The target is the signal recognition particle 19 kDa protein of Thermofilum pendens: MLKKNGFIVWPVYFDSTKPRKWRRVPRKLAVEKPTLSEIVEAVKREGFSFTVEENAKHPAYWYEVQGRVIVQANVKKSVLLKKIAENLQKIRAEQSSKRRR

The starting binder is a nanobody (VHH): QVQLVETGGGLVQPGGSLRLSCTASGFTFSSYDMNWVRQAPGKGLEWLSGIDDKGNGTSYADSVKGRFTISRDNAKNTLYLQMNSLQPDDTAVYFCARSDRWVTADNIGELDYWGQGTQVTVSS

Backbone model:
């Protein structure tokens, strides 16, 4: 069932440098300092509708350049976050391969 | 041979509306994210809005959120900007631009091809 407001997705959820209180995926599924653009690319791969709020500030990390993505998904939030995390891993691997060329 | 051509600019009274179009050619439009950027007289570039390649995701600058609506029609290779509630400080040249990855307001240097721009003037 889709929520009217969608699921809020913060980059900190996937940041291996953040404590478990704020990281929403296991560290092995996280990446170091994910950017908003990378999170958006990960979300795009799932085909759900989304809105990007570039100026949104996470309450614990408002000092940093944050932003968030609001995702209209028909799965549980935990399932969505896992999908995003897996896509983020792939995106980082693809970027590393291109740079080595 | 990438081309982006903006149309629909013009003179409009405060409170009025305009719809800008940007027609793309020379590339696979549906594979690229698209953006609108403006430049007011004597000012720097201001990113306004972005839309992903499939039209599933959007983002807006706070200055235009709620007044402007970005959309695209991939069958027509056309990007749109519906501008409502226009005010004199919306006066600017408006550009469409593409990117192969999602662009935020802080990284508009990632926009690789730009249109020529269309003038929007909001005045009594």
């Amino acid at each position: 069932m889709l929520k009217k407001n969608g699921f809020i997705v913060w980059p900190v959820y996937f940041d291996s440098t953040k404590p478990r209180k704020w990281r929403r995926v296991p560290r092995k599924l996280a990446v170091e300092k994910p950017t908003l653009s990378e999170i958006v690319e990960a979300v795009k791969r799932e085909g759900f509708s989304f809105t990007v709020e570039e100026n949104a500030k996470h309450p614990a990390y408002w000092y940093e350049v944050q932003g968030r993505v609001i995702v209209q998904a028909n799965v549980k939030k935990s399932v969505l976050l896992k999908k995003i995390a897996e896509n983020l891993q792939k995106i980082r691997a693809e970027q590393s391969s291109k740079r080595r060329r | 041979q990438v081309q982006l051509v903006e149309t629909g600019g013009g003179l409009v009274q405060p409170g009025g509306s305009l719809r800008l179009s940007c027609t793309a050619s020379g590339f696979t439009f549906s594979s690229y994210d698209m953006n609108w950027v403006r430049q007011a007289p004597g000012k720097g570039l201001e990113w306004l809005s972005g839309i992903d390649d499939k039209g599933n995701g959007t983002s807006y600058a706070d200055s235009v959120k709620g007044r402007f609506t970005i959309s695209r029609d991939n069958a027509k290779n056309t990007l749109y900007l519906q501008m409502n509630s226009l005010q004199p400080d919306d006066t600017a040249v408006y550009f469409c631009a593409r990117s192969d990855r999602w662009v935020t307001a802080d990284n508009i240097g990632e926009l690789d091809y730009w249109g020529q721009g269309t003038q929007v003037t909001v005045s009594s």

The site comprises a target helix bearing S37, V40, E41 and K44, a loop from G47 to S49, a strand from F50 to V52, and the loop residues E54 and N55. The nanobody's CDR2 pairs with the strand, while CDR3 meets the helix and target E54. Numbering is sequential along each chain and follows no antibody scheme.

All structures are computed rather than measured, as is every verdict on whether binding improves, weakens or holds. Each variant is built on and compared with the template, the best design so far.

## T58I

Binder T58, in CDR2, forms backbone hydrogen bonds with target F50 and V52. Isoleucine here is expected to make little difference. Both bonds persist, as main-chain pairing can with either side chain, although binder W47 loses contact with target E54 and binder D53 loses its salt bridge to target K44.

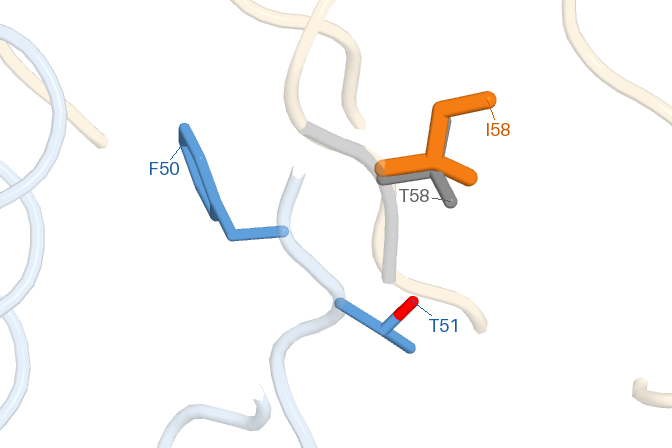
T58I beside target F50 and T51, with the old side chain gray, the new one orange and target residues blue. Dashes in these pictures mark polar contacts in a single prediction; the discussion ignores those that don't recur across predictions.

## R101Y+W102S

In CDR3, R101 grazes target E41, while W102 rests against target V40 and V52 and hydrogen-bonds through its backbone to S37 and E41. Replacing them with tyrosine and serine is expected to hurt. No reliable pose emerges. Lost hydrophobic cover is a plausible cause, but the two replacements cannot be separated.

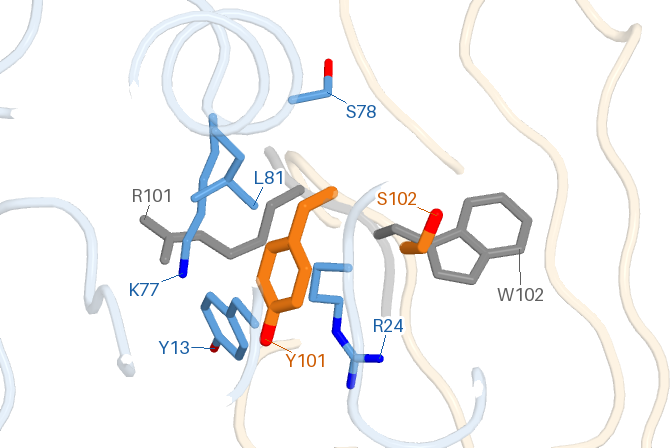
R101Y+W102S with target Y13, R24, K77, S78 and L81, the old binder overlaid on the new pose.

## D52Q

Binder D52 lies against target K44 and F50. Glutamine in its place is expected to hurt binding. The pose is uncertain, but a short, acidic side chain may suit the space beside the lysine better.

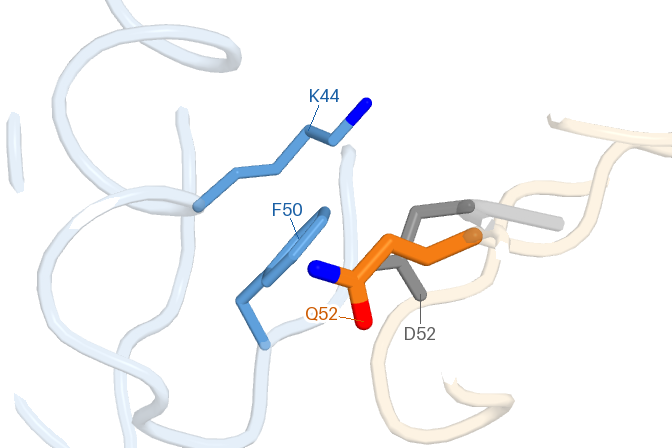
D52Q beside target K44 and F50.

## V103Y

Binder V103, which only brushes target E54, becomes tyrosine. The replacement is expected to hurt. The binder cannot be placed with confidence, and so slight an original contact does not explain why.

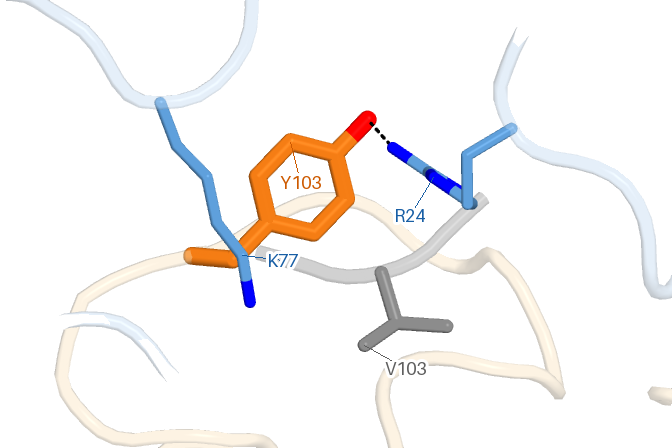
V103Y with target R24 and K77, the old binder overlaid on the new pose.

## W102F+A105R

This variant shrinks the binder's aromatic residue over target V40 and V52 and puts arginine at A105, whose backbone bonds to target E54. Predicted binding stays about level, though without a dependable pose. Phenylalanine may preserve some packing, or the two effects may cancel.

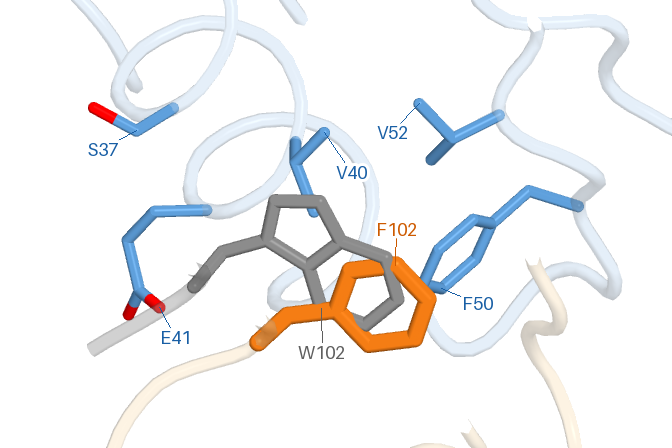
W102F among target S37, V40, E41, F50 and V52.

## T58Y

Tyrosine replaces binder T58, the backbone partner of target F50 and V52. This is expected to help, and the variant becomes the template. Y58 keeps the pairing and leans on target T51, while binder D62 loses its hydrogen bond to target N55. The ring may supply packing that isoleucine does not.

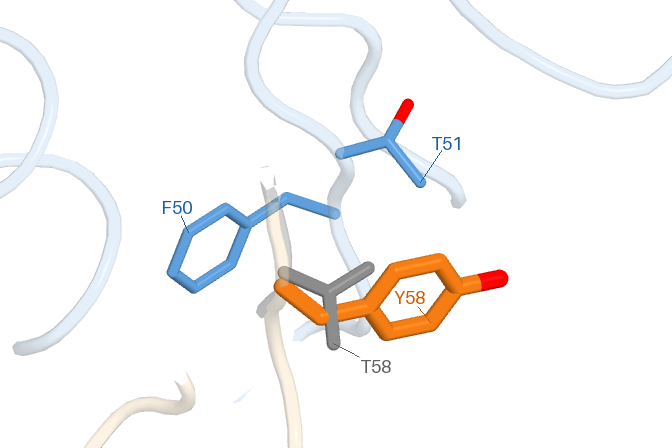
T58Y beside target F50 and T51.

## N56M

Binder N56 hydrogen-bonds to the backbone of target G47 and pairs its own backbone with F50. Methionine is expected to be neutral. It retains the pairing and lies along target G47, F48 and S49, perhaps offsetting the lost bond. Elsewhere, binder D62 and N107 gain bonds to target N55 and S37, respectively, and binder Y58 leaves target T51.

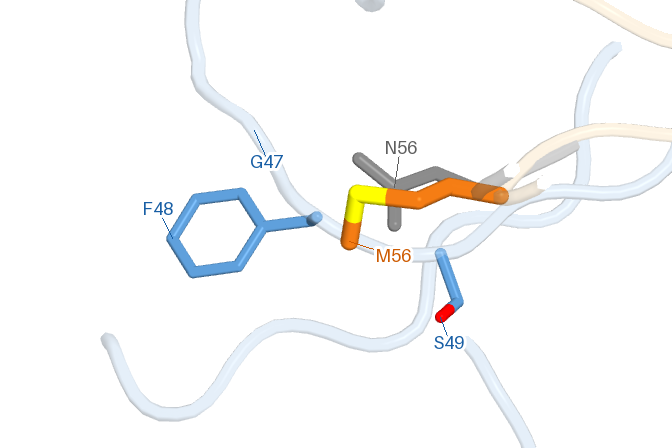
N56M along target G47, F48 and S49.

## K54E

Binder K54, in marginal contact with target K44, becomes glutamate. The charge reversal is expected to hurt badly, and leaves no trustworthy pose. Another acid directly after binder D52 and D53 may unsettle CDR2.

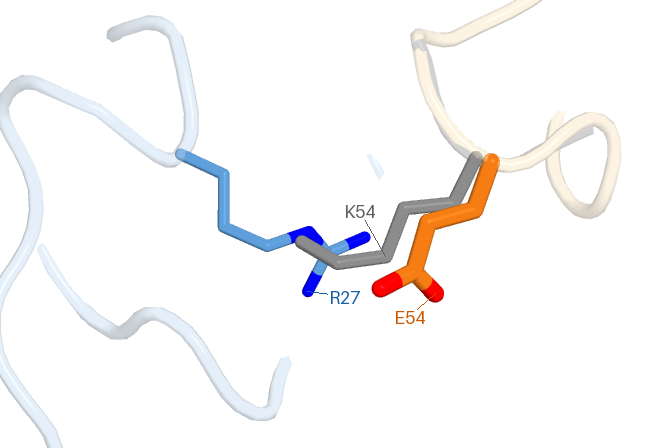
K54E with target R27, the old binder overlaid on the new pose.

## G57E

Binder G57 just reaches target F50. Glutamate here is expected to hurt severely. The complex is uncertain, but CDR2 may need glycine's small size or backbone freedom to meet the strand.

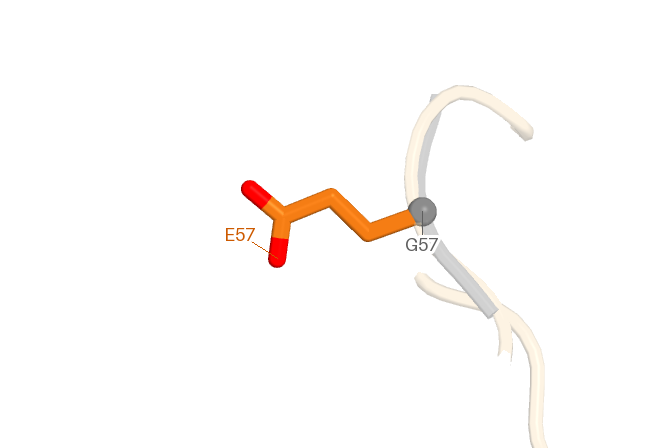
G57E, the old binder overlaid on the new pose, with no target residue near enough to draw.

## Y58T+D100L

Binder Y58, which pairs with the strand and contacts target T51, reverts to threonine, while D100, with no steady target contact, becomes leucine. Together they are expected to help, and both pass into the template. The T51 contact disappears, L100 skims target K44, binder N56 meets target F48, and binder D62 regains target N55.

Because this variant differs from the start only by D100L, leucine accounts for its advantage over that design. Its faint contact explains little; removing a charge may instead help CDR3 settle.

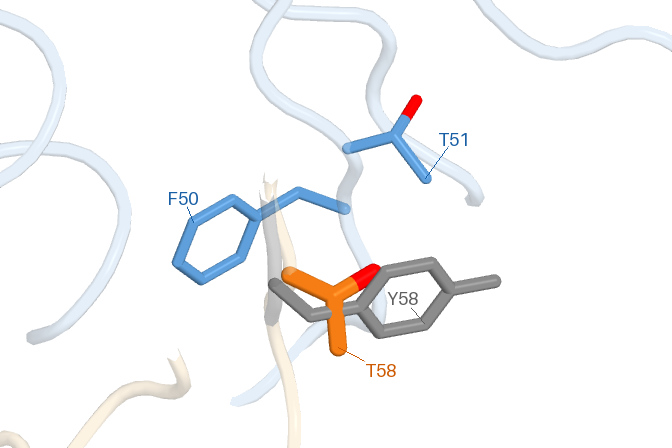
Y58T beside target F50 and T51.

## N56Y+G57V

Binder N56 now engages target G47, F48 and F50, with G57 at the edge of F50. Tyrosine and valine at these positions are expected to hurt greatly. No credible pose results. Losing glycine could suffice, given G57E, but tyrosine's share is unknown.

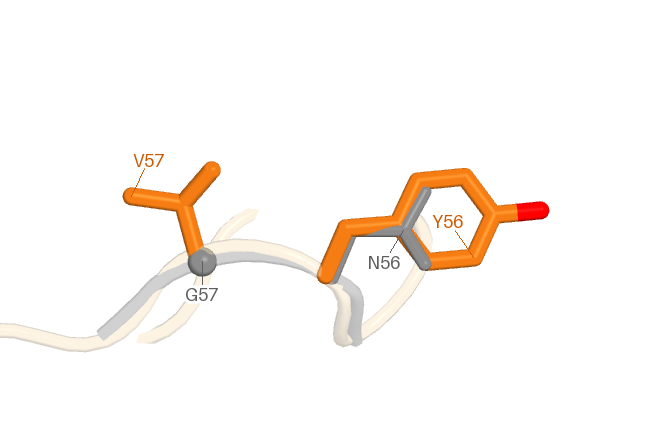
N56Y+G57V, the old binder overlaid on the new pose, with no target residue near enough to draw.

## D52F

Phenylalanine replaces binder D52 against target K44 and F50. It is expected to hurt substantially, and its contacts cannot be assigned. Like glutamine, it removes the charge and adds size, and its greater bulk may explain the heavier penalty.

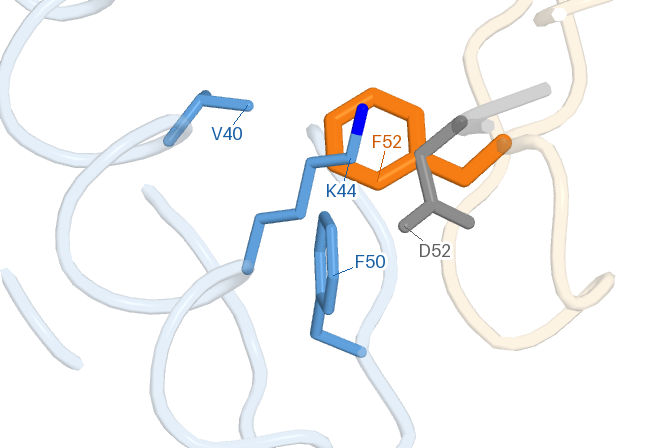
D52F beside target V40, K44 and F50.

## N56G

Glycine removes the binder N56 side chain, which bonds to target G47 and touches F48. This is expected to hurt. Only the F50 backbone pairing survives at this position, and new contacts from binder W102 to target F50 and binder N107 to target S37 do not compensate. Since methionine is tolerated, the target loop seems to accept either hydrogen bonding or packing, and glycine offers neither.

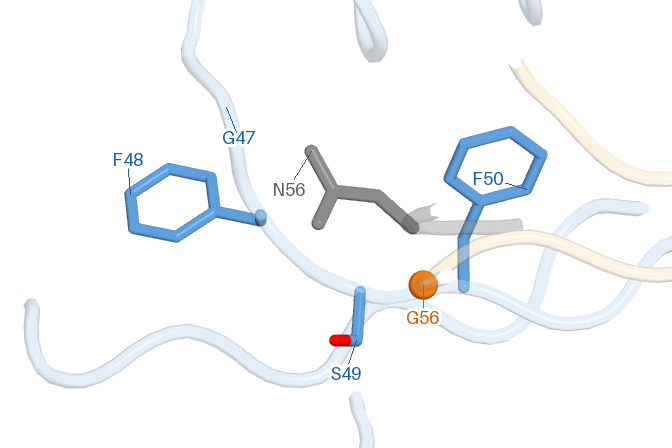
N56G along target G47, F48, S49 and F50.

## A105S

Binder A105 bonds to target E54 through its backbone alone. Serine is expected to help and joins the template. It keeps that bond and adds another from its hydroxyl, a good donor for a carboxylate and the likely source of the gain.

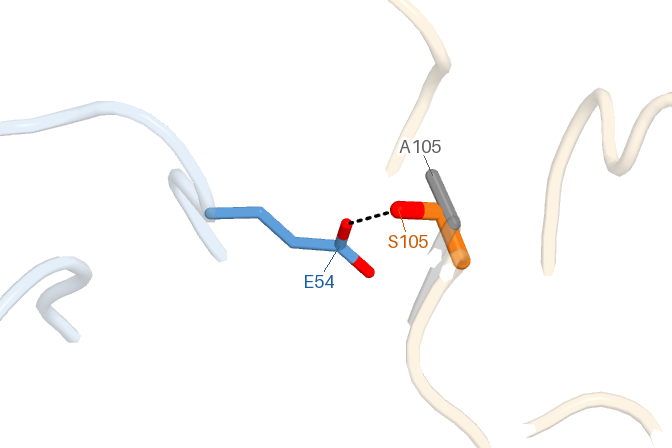
A105S beside target E54.

## S105H

Binder S105, bonded to target E54 by both backbone and side chain, becomes histidine. The exchange is expected to hurt. Histidine keeps both bonds and adds packing against E54, while binder N56 loses target F48. These contacts offer no clear explanation, though the larger ring may shift the binder.

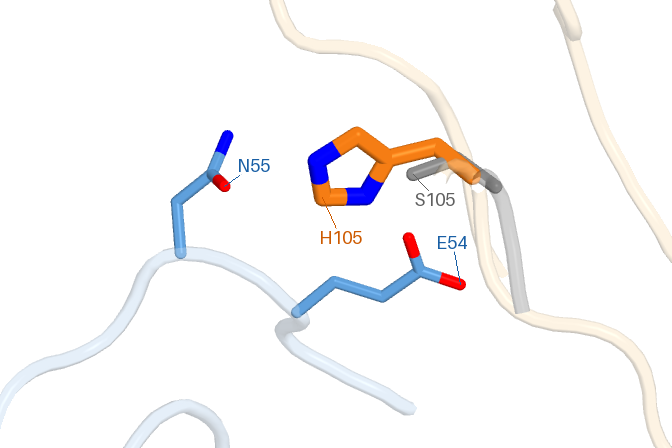
S105H beside target E54 and N55.

## D53E+G57M

In the template, binder D53 and G57 lightly touch target K44 and F50, respectively. Glutamate and methionine here are expected to hurt sharply. The pose is unresolved; glycine's loss is again a suspect, although D53E is not tested alone.

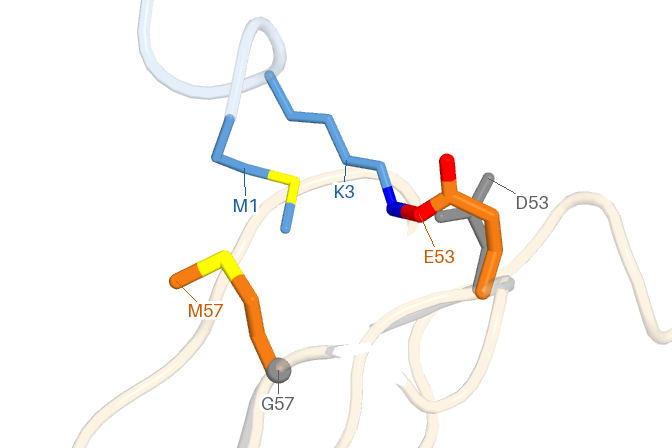
D53E+G57M with target M1 and K3, the old binder overlaid on the new pose.

## R101H

Binder R101 now rests against target E41. With histidine, no appreciable change in binding is expected, so the template keeps arginine. The contact persists, suggesting that it does not require a full positive charge.

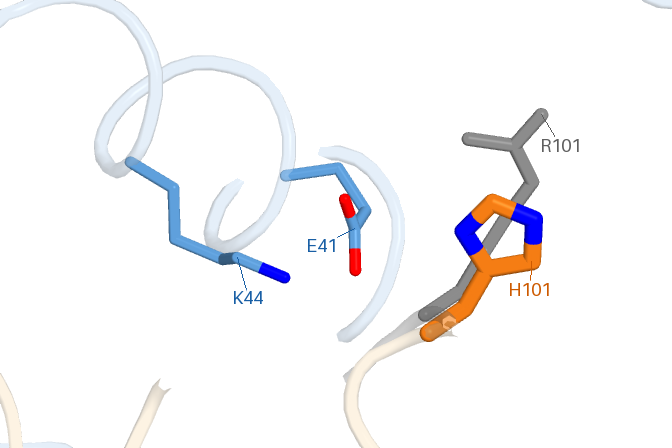
R101H beside target E41 and K44.

## D52M+G57F

Methionine replaces binder D52, against target K44 and F50, and phenylalanine replaces G57, near F50. The pair is expected to hurt considerably. No pose is convincing, and crowding of CDR2 would fit the other replacements at both positions.

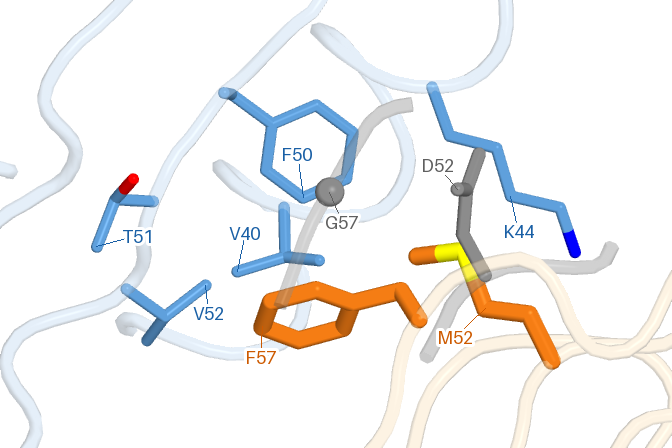
D52M+G57F among target V40, K44, F50, T51 and V52.

## The resulting design and what the target favors

The best design carries D100L+A105S and is predicted to bind far better than the start, with a confidently modelled interface: QVQLVETGGGLVQPGGSLRLSCTASGFTFSSYDMNWVRQAPGKGLEWLSGIDDKGNGTSYADSVKGRFTISRDNAKNTLYLQMNSLQPDDTAVYFCARSLRWVTSDNIGELDYWGQGTQVTVSS

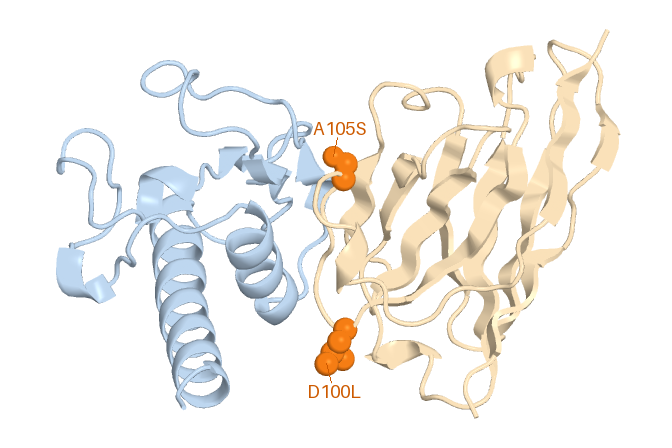
The whole complex, target pale blue and binder pale orange, with side chains that differ from the start as orange spheres.

The predictions favor a CDR2 that hydrogen-bonds to the backbone of target F50 and V52 through binder positions 56, 58 and 59. Position 56 prefers a side chain that reaches the target loop, such as asparagine or methionine. Position 58 accepts threonine or isoleucine and benefits from tyrosine, which is untested alongside L100. Around target K44, the modelled interface retains a salt bridge from binder D33 and a small acid at binder position 52.

In CDR3, the predictions favor leucine over aspartate at 100, arginine or histidine at 101, probably an aromatic residue at 102 over target V40 and V52, and a small hydrogen-bond donor at 105 for target E54. They disfavor larger residues at binder positions 52 and 103, glutamate in place of binder K54, and every variant tried that gives up binder G57. Several of these residues scarcely meet the target, so light contact does not mean that a position is free to change.